The target is a 2Fe-2S ferredoxin-type domain-containing protein, from a family known for carrying electrons. The site spans strands and loops near both ends of its chain, plus a short helix. The binder is a nanobody, numbered sequentially rather than by an antibody scheme.

Target: MKIVVADRDGVAHELDAVEGWRVMEIVRAHGVKLGAECGGSSVCGECRVRVAPEWQNKLHEPRDEELDRLDEHLAGDDERLSCQLIFSEELNGLTLSLPDAA

Starting nanobody: QVQLVESGGGLVQAGGSLRLSCAASGFTVDTKLMYWYRQAPGKEREWVAAIISIYGTTEYADSVKGRFTISRDNAKNTVYLQMNSLKPEDTAVYYCYVLMRSEYWGQGTQVTVSA

In silico complex, binder last:
Amino acid sequence: MKIVVADRDGVAHELDAVEGWRVMEIVRAHGVKLGAECGGSSVCGECRVRVAPEWQNKLHEPRDEELDRLDEHLAGDDERLSCQLIFSEELNGLTLSLPDAA
Amino acid sequence: QVQLVESGGGLVQAGGSLRLSCAASGFTVDTKLMYWYRQAPGKEREWVAAIISIYGTTEYADSVKGRFTISRDNAKNTVYLQMNSLKPEDTAVYYCYVLMRSEYWGQGTQVTVSA
């Protein structure tokens, strides 16, 4: 099973995914840099990813704490915290991109 | 300069077919997530199809599944949208799109499907 992550240059990578892992953990295990080492709490908001349009309607709605962190970072409507996404077979092929790293 | 140029739009009768092309320059499509979007008058722009060129993986909006096929020719640096069984509700401007460091949109090509 896999996820797809487009890096900040738009290059798409297929990453082997492990059921039950947080998406942040899958991305980090393949050496793709995310912002933070916050341990997967929704508190820091450093694990933001953009969700591809074909996947936006297939994810669980964010909890209030996740929404608060996304708002603090001025995140777009298509962004989620990857530490709050738990990989399962229903997410096989989940397609994400990395937000701007200004 | 990154540039996307769509072509192949036109007027077609319901049930007909069209093939759209998106010629890319300033980058290579081979490793990118490439999209077709469309925007009907008075509506928000919506995604239609996506392809990851190097893997050939495709996805479609529910409204076009089974009728539209996205494909690419990496040697020509071009992405295609084959549209079959066209309906009047497919009438829109069709845009090619890629996200790299910035969003890049083509100018669009008009598709009009008459009843």

All structures here are computed, and every verdict on binding is a prediction from a modelled interface, not a measurement. Each variant is built on and compared with the running best, initially the starting nanobody. Mutations are always in the binder, and target residues are marked as such.

What does L33->Y do in CDR1?

Prediction: Computed binding goes down sharply. L33 packs against target A6 and T95, while the tyrosine variant has no reliable pose. A larger ring with a polar tip may not fit this patch of strand.

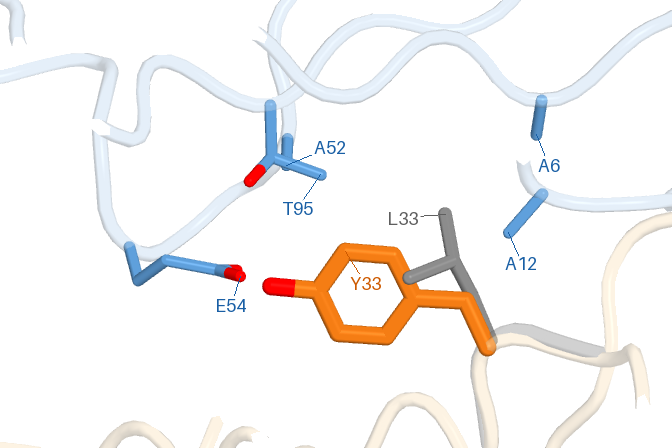
L33->Y laid onto the earlier pose near target A6 and T95, with the old side chain gray, the new one orange and target residues blue. Only one of the repeated predictions is pictured each time, with dashes for its possible hydrogen bonds; the discussion ignores those that don't recur across predictions.

How does Y55->R fare in CDR2?

Prediction: Predicted affinity falls steeply. Y55 rests against target E14 and hydrogen-bonds to its backbone. Arginine could in principle pair with that glutamate, but the model finds no convincing complex, suggesting that opposite charge cannot replace the tyrosine's fit.

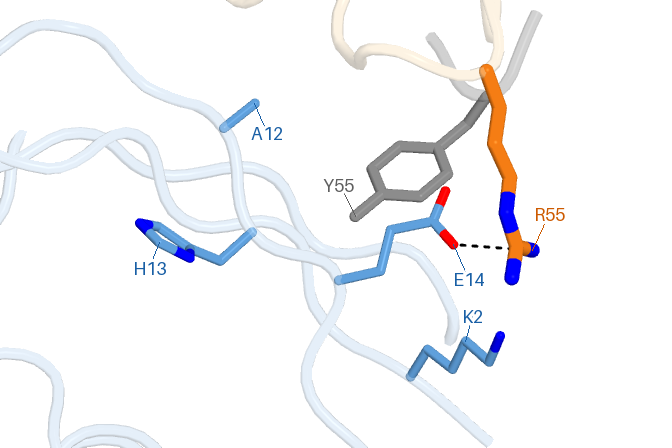
Y55->R beside target K2, H13 and E14.

What about Y35->P, at the end of CDR1?

Prediction: The mutation is computed to be strongly unfavorable. Y35 packs on target P53, and with proline the pose becomes uncertain. Proline lacks a backbone NH and may disturb the nanobody strand it sits in.

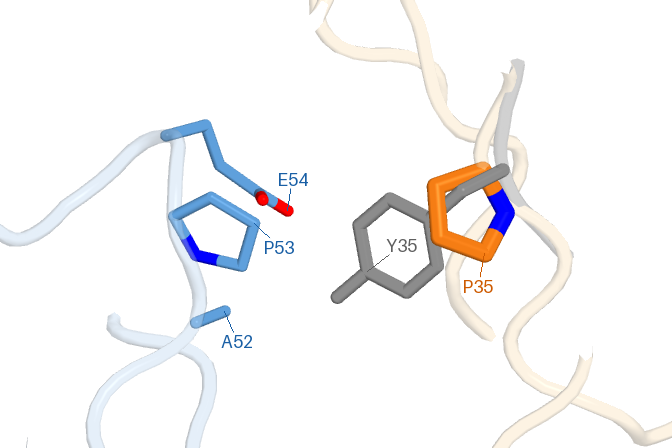
Y35->P laid onto the earlier pose near target A52, P53 and E54.

What happens with L99->F in CDR3?

Prediction: Predicted binding is reduced. L99 lies against target R50. An aromatic ring can stack on arginine, but this variant yields no dependable pose, perhaps because the rigid ring fits less easily than leucine.

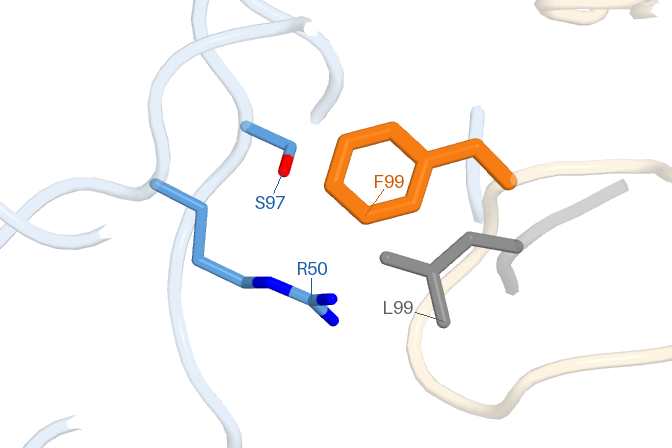
L99->F laid onto the earlier pose near target R50 and S97.

How do L33->Y and Y55->H behave together?

Prediction: Computed binding drops a long way. No trustworthy pose replaces the contacts of L33 with target A6 and T95, or of Y55 with target E14. L33->Y is damaging alone, so the histidine's effect cannot be read from this pair.

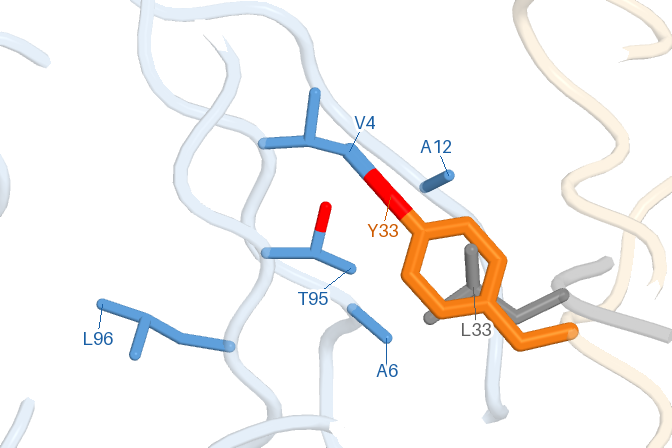
L33->Y in the double variant, with target V4, A6 and T95.

What is the effect of E103->F in CDR3?

Prediction: Predicted affinity falls. E103 forms a salt bridge with target R50, which phenylalanine cannot make, and the variant's placement is uncertain. A large nonpolar ring seems a poor match for this charged spot.

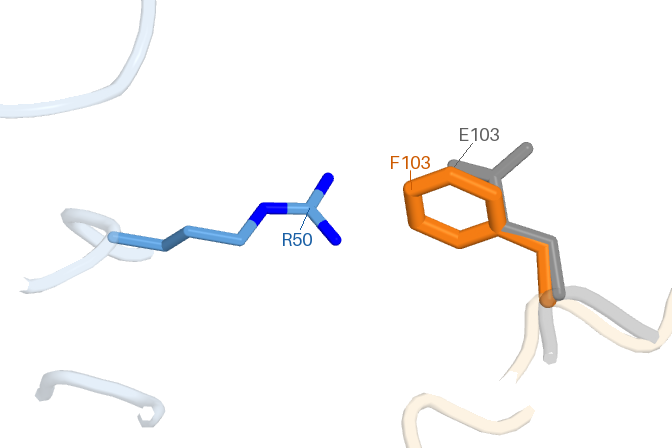
E103->F laid onto the earlier pose near target R50.

How does Y35->I compare?

Prediction: Predicted binding is greatly reduced. The tyrosine's contact with target P53 gives way to a complex that cannot be modelled with confidence. Isoleucine generally suits strands, so its branched, nonpolar shape may be the difficulty here.

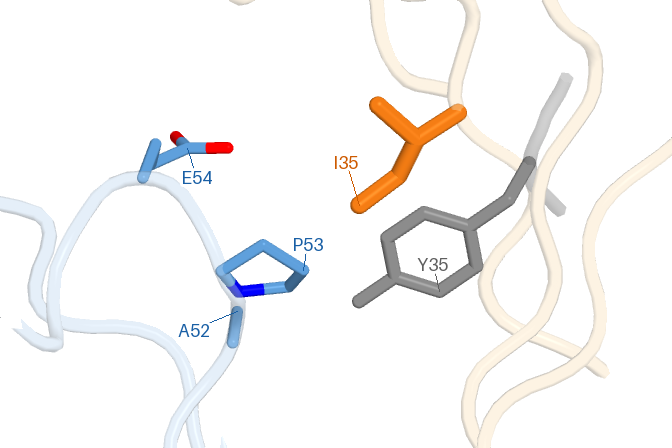
Y35->I beside target A52, P53 and E54.

What does A50->H do in CDR2?

Prediction: Computed binding goes up. Alanine only grazes target E54, whereas histidine lightly touches target A52, P53 and E54. Meanwhile, binder Y35 stops packing on target P53. The ring may fill space beside the helix, though such faint contacts explain little. A50->H enters the running best.

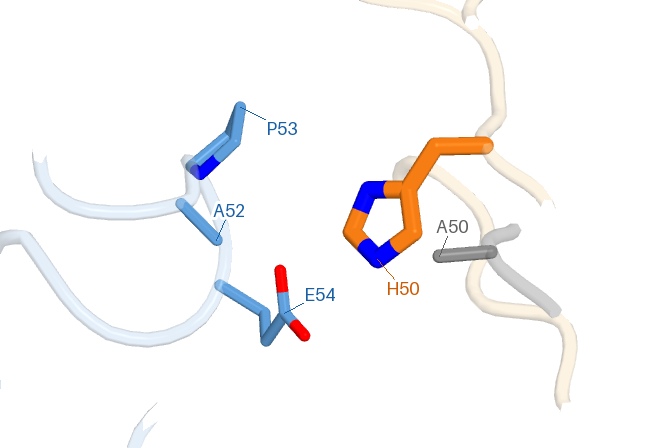
A50->H beside target A52, P53 and E54.

What follows from Y97->F, at the base of CDR3?

Prediction: Predicted binding is essentially unchanged. Without the hydroxyl, a hydrogen bond to target R50 is lost, and the ring packs on target P53. Binder L33 gains packing on target T95, and binder Y35 packs on and hydrogen-bonds to target E54, but binder R101 loses its salt bridge to target D9. These changes may cancel, and the mutation is not kept.

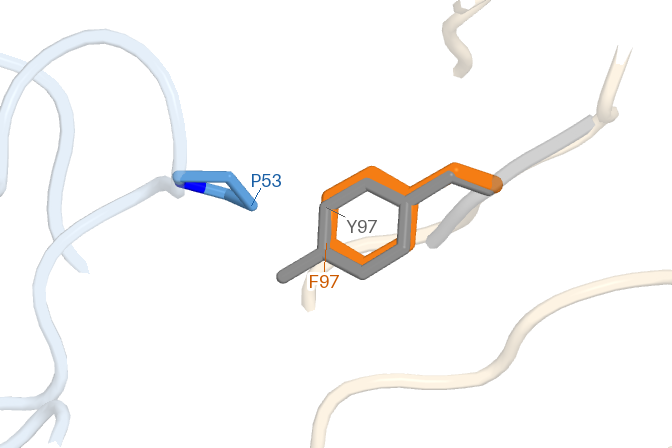
Y97->F near target P53, with the old binder laid onto the new pose.

How does S53->G play out in CDR2?

Prediction: Predicted affinity rises. Serine has no lasting target contact, and glycine merely brushes target A12. Elsewhere, binder T57 gains a hydrogen bond to target E14, L99 packs on target L96, and M100 makes a backbone hydrogen bond with target S97. Binder Y55 loses its packing on target E14, and R101 its salt bridge to target D9. Glycine's flexibility may let the binder settle differently. S53->G is carried forward.

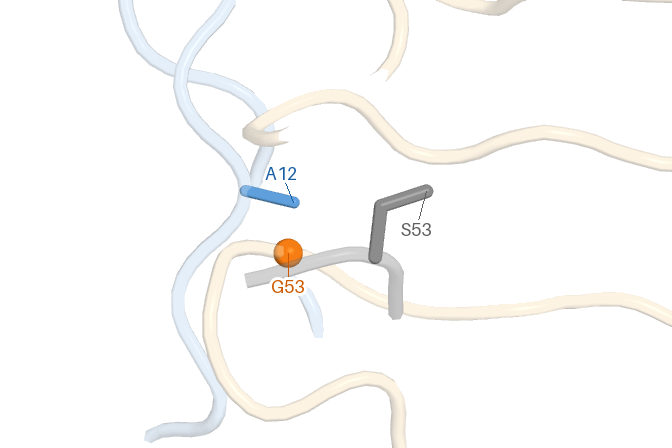
S53->G near target A12, with the old binder laid onto the new pose.

What does L33->Y do with H50 and G53 in place?

Prediction: It is computed to be highly unfavorable. L33 now packs on target V4 and T95, and tyrosine again leaves no credible pose. The same result in two backgrounds suggests limited room here.

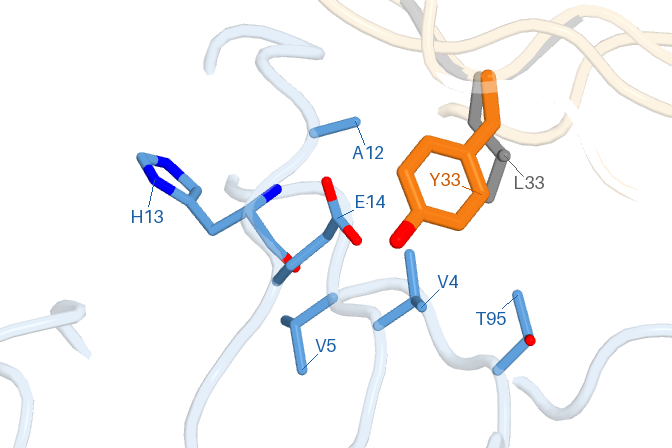
L33->Y laid onto the earlier pose near target V4, A12 and T95.

Where does Y35->S lead?

Prediction: Computed binding goes up substantially. By now Y35 only skims target A52, E54 and T95, and serine makes no steady contact. Binder L33 also loses packing on target V4, and L99 on target A52, so contacts do not explain the gain. A small polar residue may relieve crowding without proline's backbone constraint or isoleucine's branching, although those were tested before H50 and G53 arrived. Y35->S joins the running best.

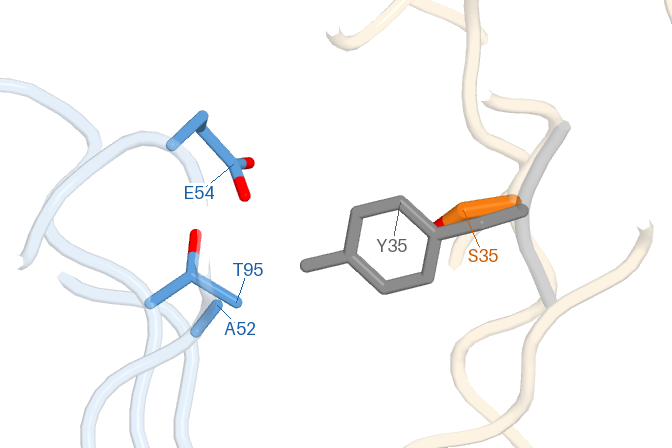
Y35->S beside target A52, E54 and T95.

What comes of R101->F in CDR3?

Prediction: Predicted affinity falls heavily. R101 packs on target R8 and D100, hydrogen-bonds to the backbone of that R8, and forms a salt bridge with that D100. Phenylalanine keeps a backbone hydrogen bond with target R50 and packs on target P99 and D100, but offers no polar side-chain bonds, which probably accounts for the drop. Binder L33 regains target V4, while L99 loses target R50.

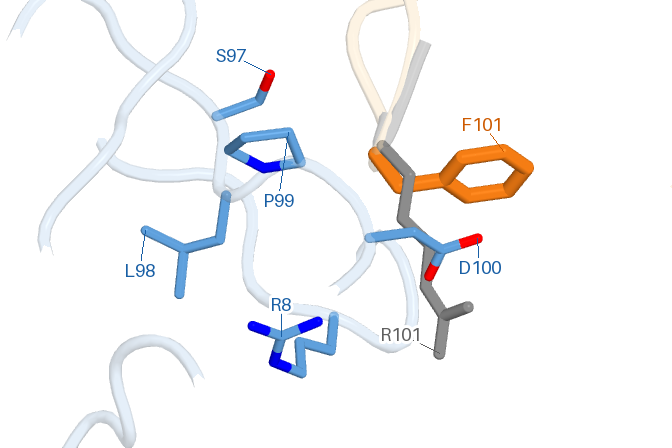
R101->F among target R8, P99 and D100.

What happens on reversing a charge with E103->R?

Prediction: Predicted binding is much reduced. E103 now sits near the like-charged target D78. Arginine packs and forms a salt bridge there, but brings its positive charge close to target R50. That repulsion may outweigh both the bridge and the packing gained by binder L33 on target V4 and L99 on target T95.

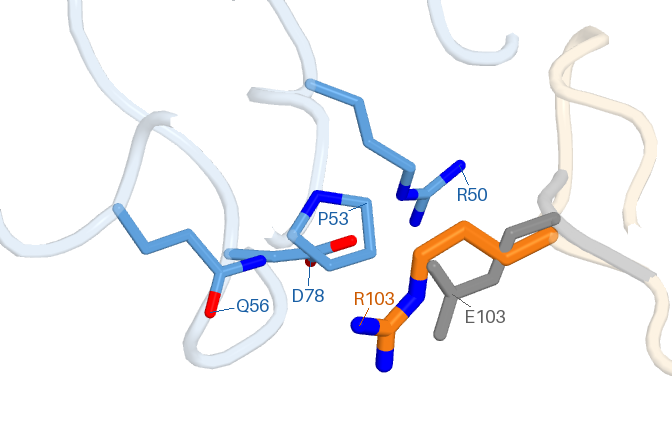
E103->R between target R50 and D78.

How does T31->N fare in CDR1?

Prediction: Computed binding stays about level. Both residues pack on target V11 and share a backbone-to-backbone hydrogen bond with target A12, a bond that needs no particular side chain. Binder R101 loses its packing on target D100. The running best keeps T31.

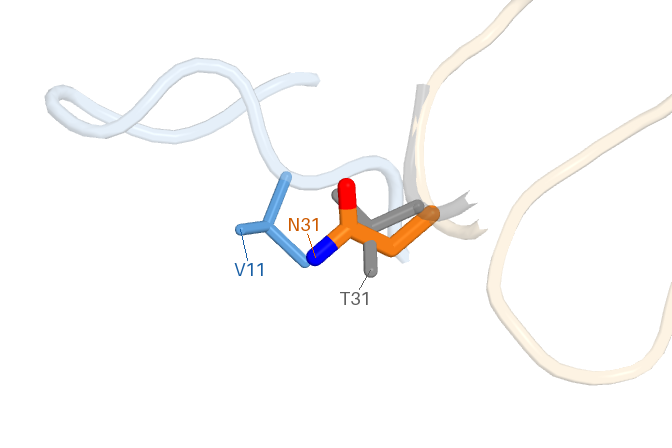
T31->N beside target V11.

What does M100->T do in CDR3?

Prediction: The mutation is computed to be very unfavorable. M100 packs on target G10 and makes a backbone hydrogen bond with target S97, whereas threonine only grazes these and target A6. Binder L99 also loses packing on target R50 and L96, and relief of a like-charge contact between binder E59 and target E14 does not compensate. Methionine's reach and flexibility probably help seat the loop.

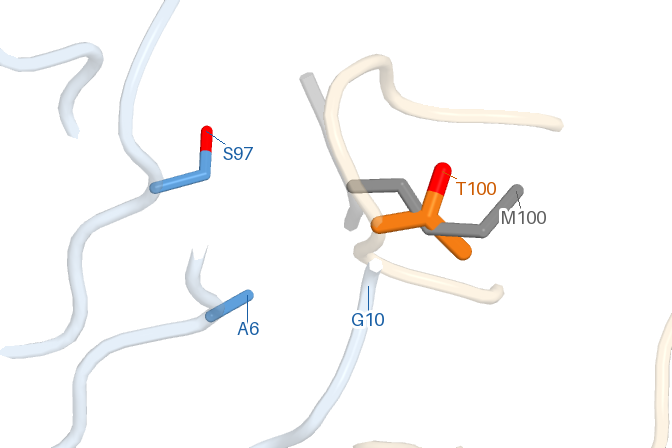
M100->T near target A6, G10 and S97.

What is the combined effect of Y97->F and E103->T?

Prediction: Predicted binding is improved. Position 97 packs on target P53 with either ring. Threonine removes the negative charge near target D78 and only lightly touches that residue and target R50, while binder L99 gains packing on target T95. Relief of repulsion is plausible, but E103->T is never tested alone and Y97->F was neutral only in an earlier background, so the credit belongs to the pair. Both are kept.

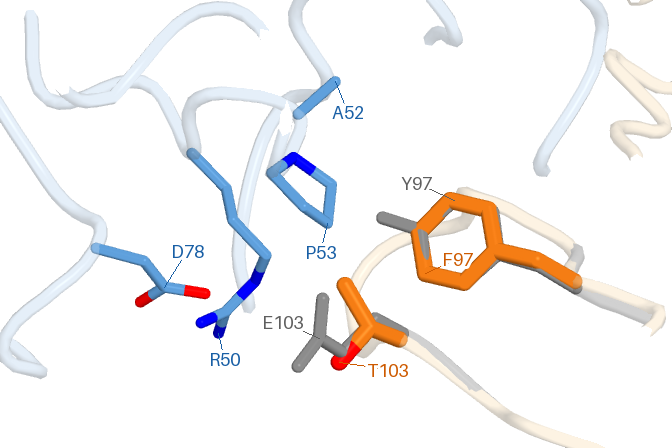
Y97->F and E103->T with target R50, P53 and D78.

The best design overall carries Y35->S, A50->H, S53->G, Y97->F and E103->T. It has a confidently modelled interface and far better predicted binding than the start.

Final nanobody: QVQLVESGGGLVQAGGSLRLSCAASGFTVDTKLMSWYRQAPGKEREWVAHIIGIYGTTEYADSVKGRFTISRDNAKNTVYLQMNSLKPEDTAVYYCFVLMRSTYWGQGTQVTVSA

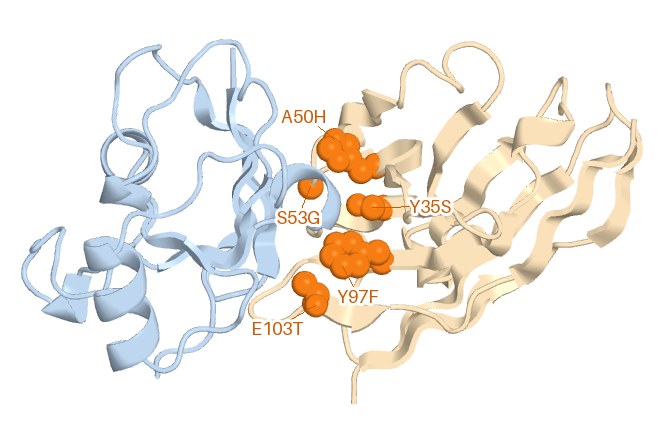
The final complex, with the target pale blue, the binder pale orange and the side chains that differ from the start as orange spheres.

What does this target want from a binder? Along its strands, the predictions favor nonpolar side chains of moderate bulk: L33 on target V4 and T95, L99 on target T95 through S97, and a long, flexible M100 on target G10. Position 31 bonds to target A12 through its backbone and accepts threonine or asparagine. Binder I52 and T57 meet target E14, while aromatic Y37, W47, F97 and W105 cover the helix at target P53 and E54.

The predictions also favor arginine at binder position 101, linking target R8 and D100, along with serine at 35, histidine at 50 and glycine at 53. At 103, between the opposite charges of target R50 and D78, small neutral threonine is favored, at least alongside F97. They argue against the aromatic swaps tried at 33, 99, 101 and 103, arginine at 55 or 103, proline or isoleucine at 35, and threonine at 100.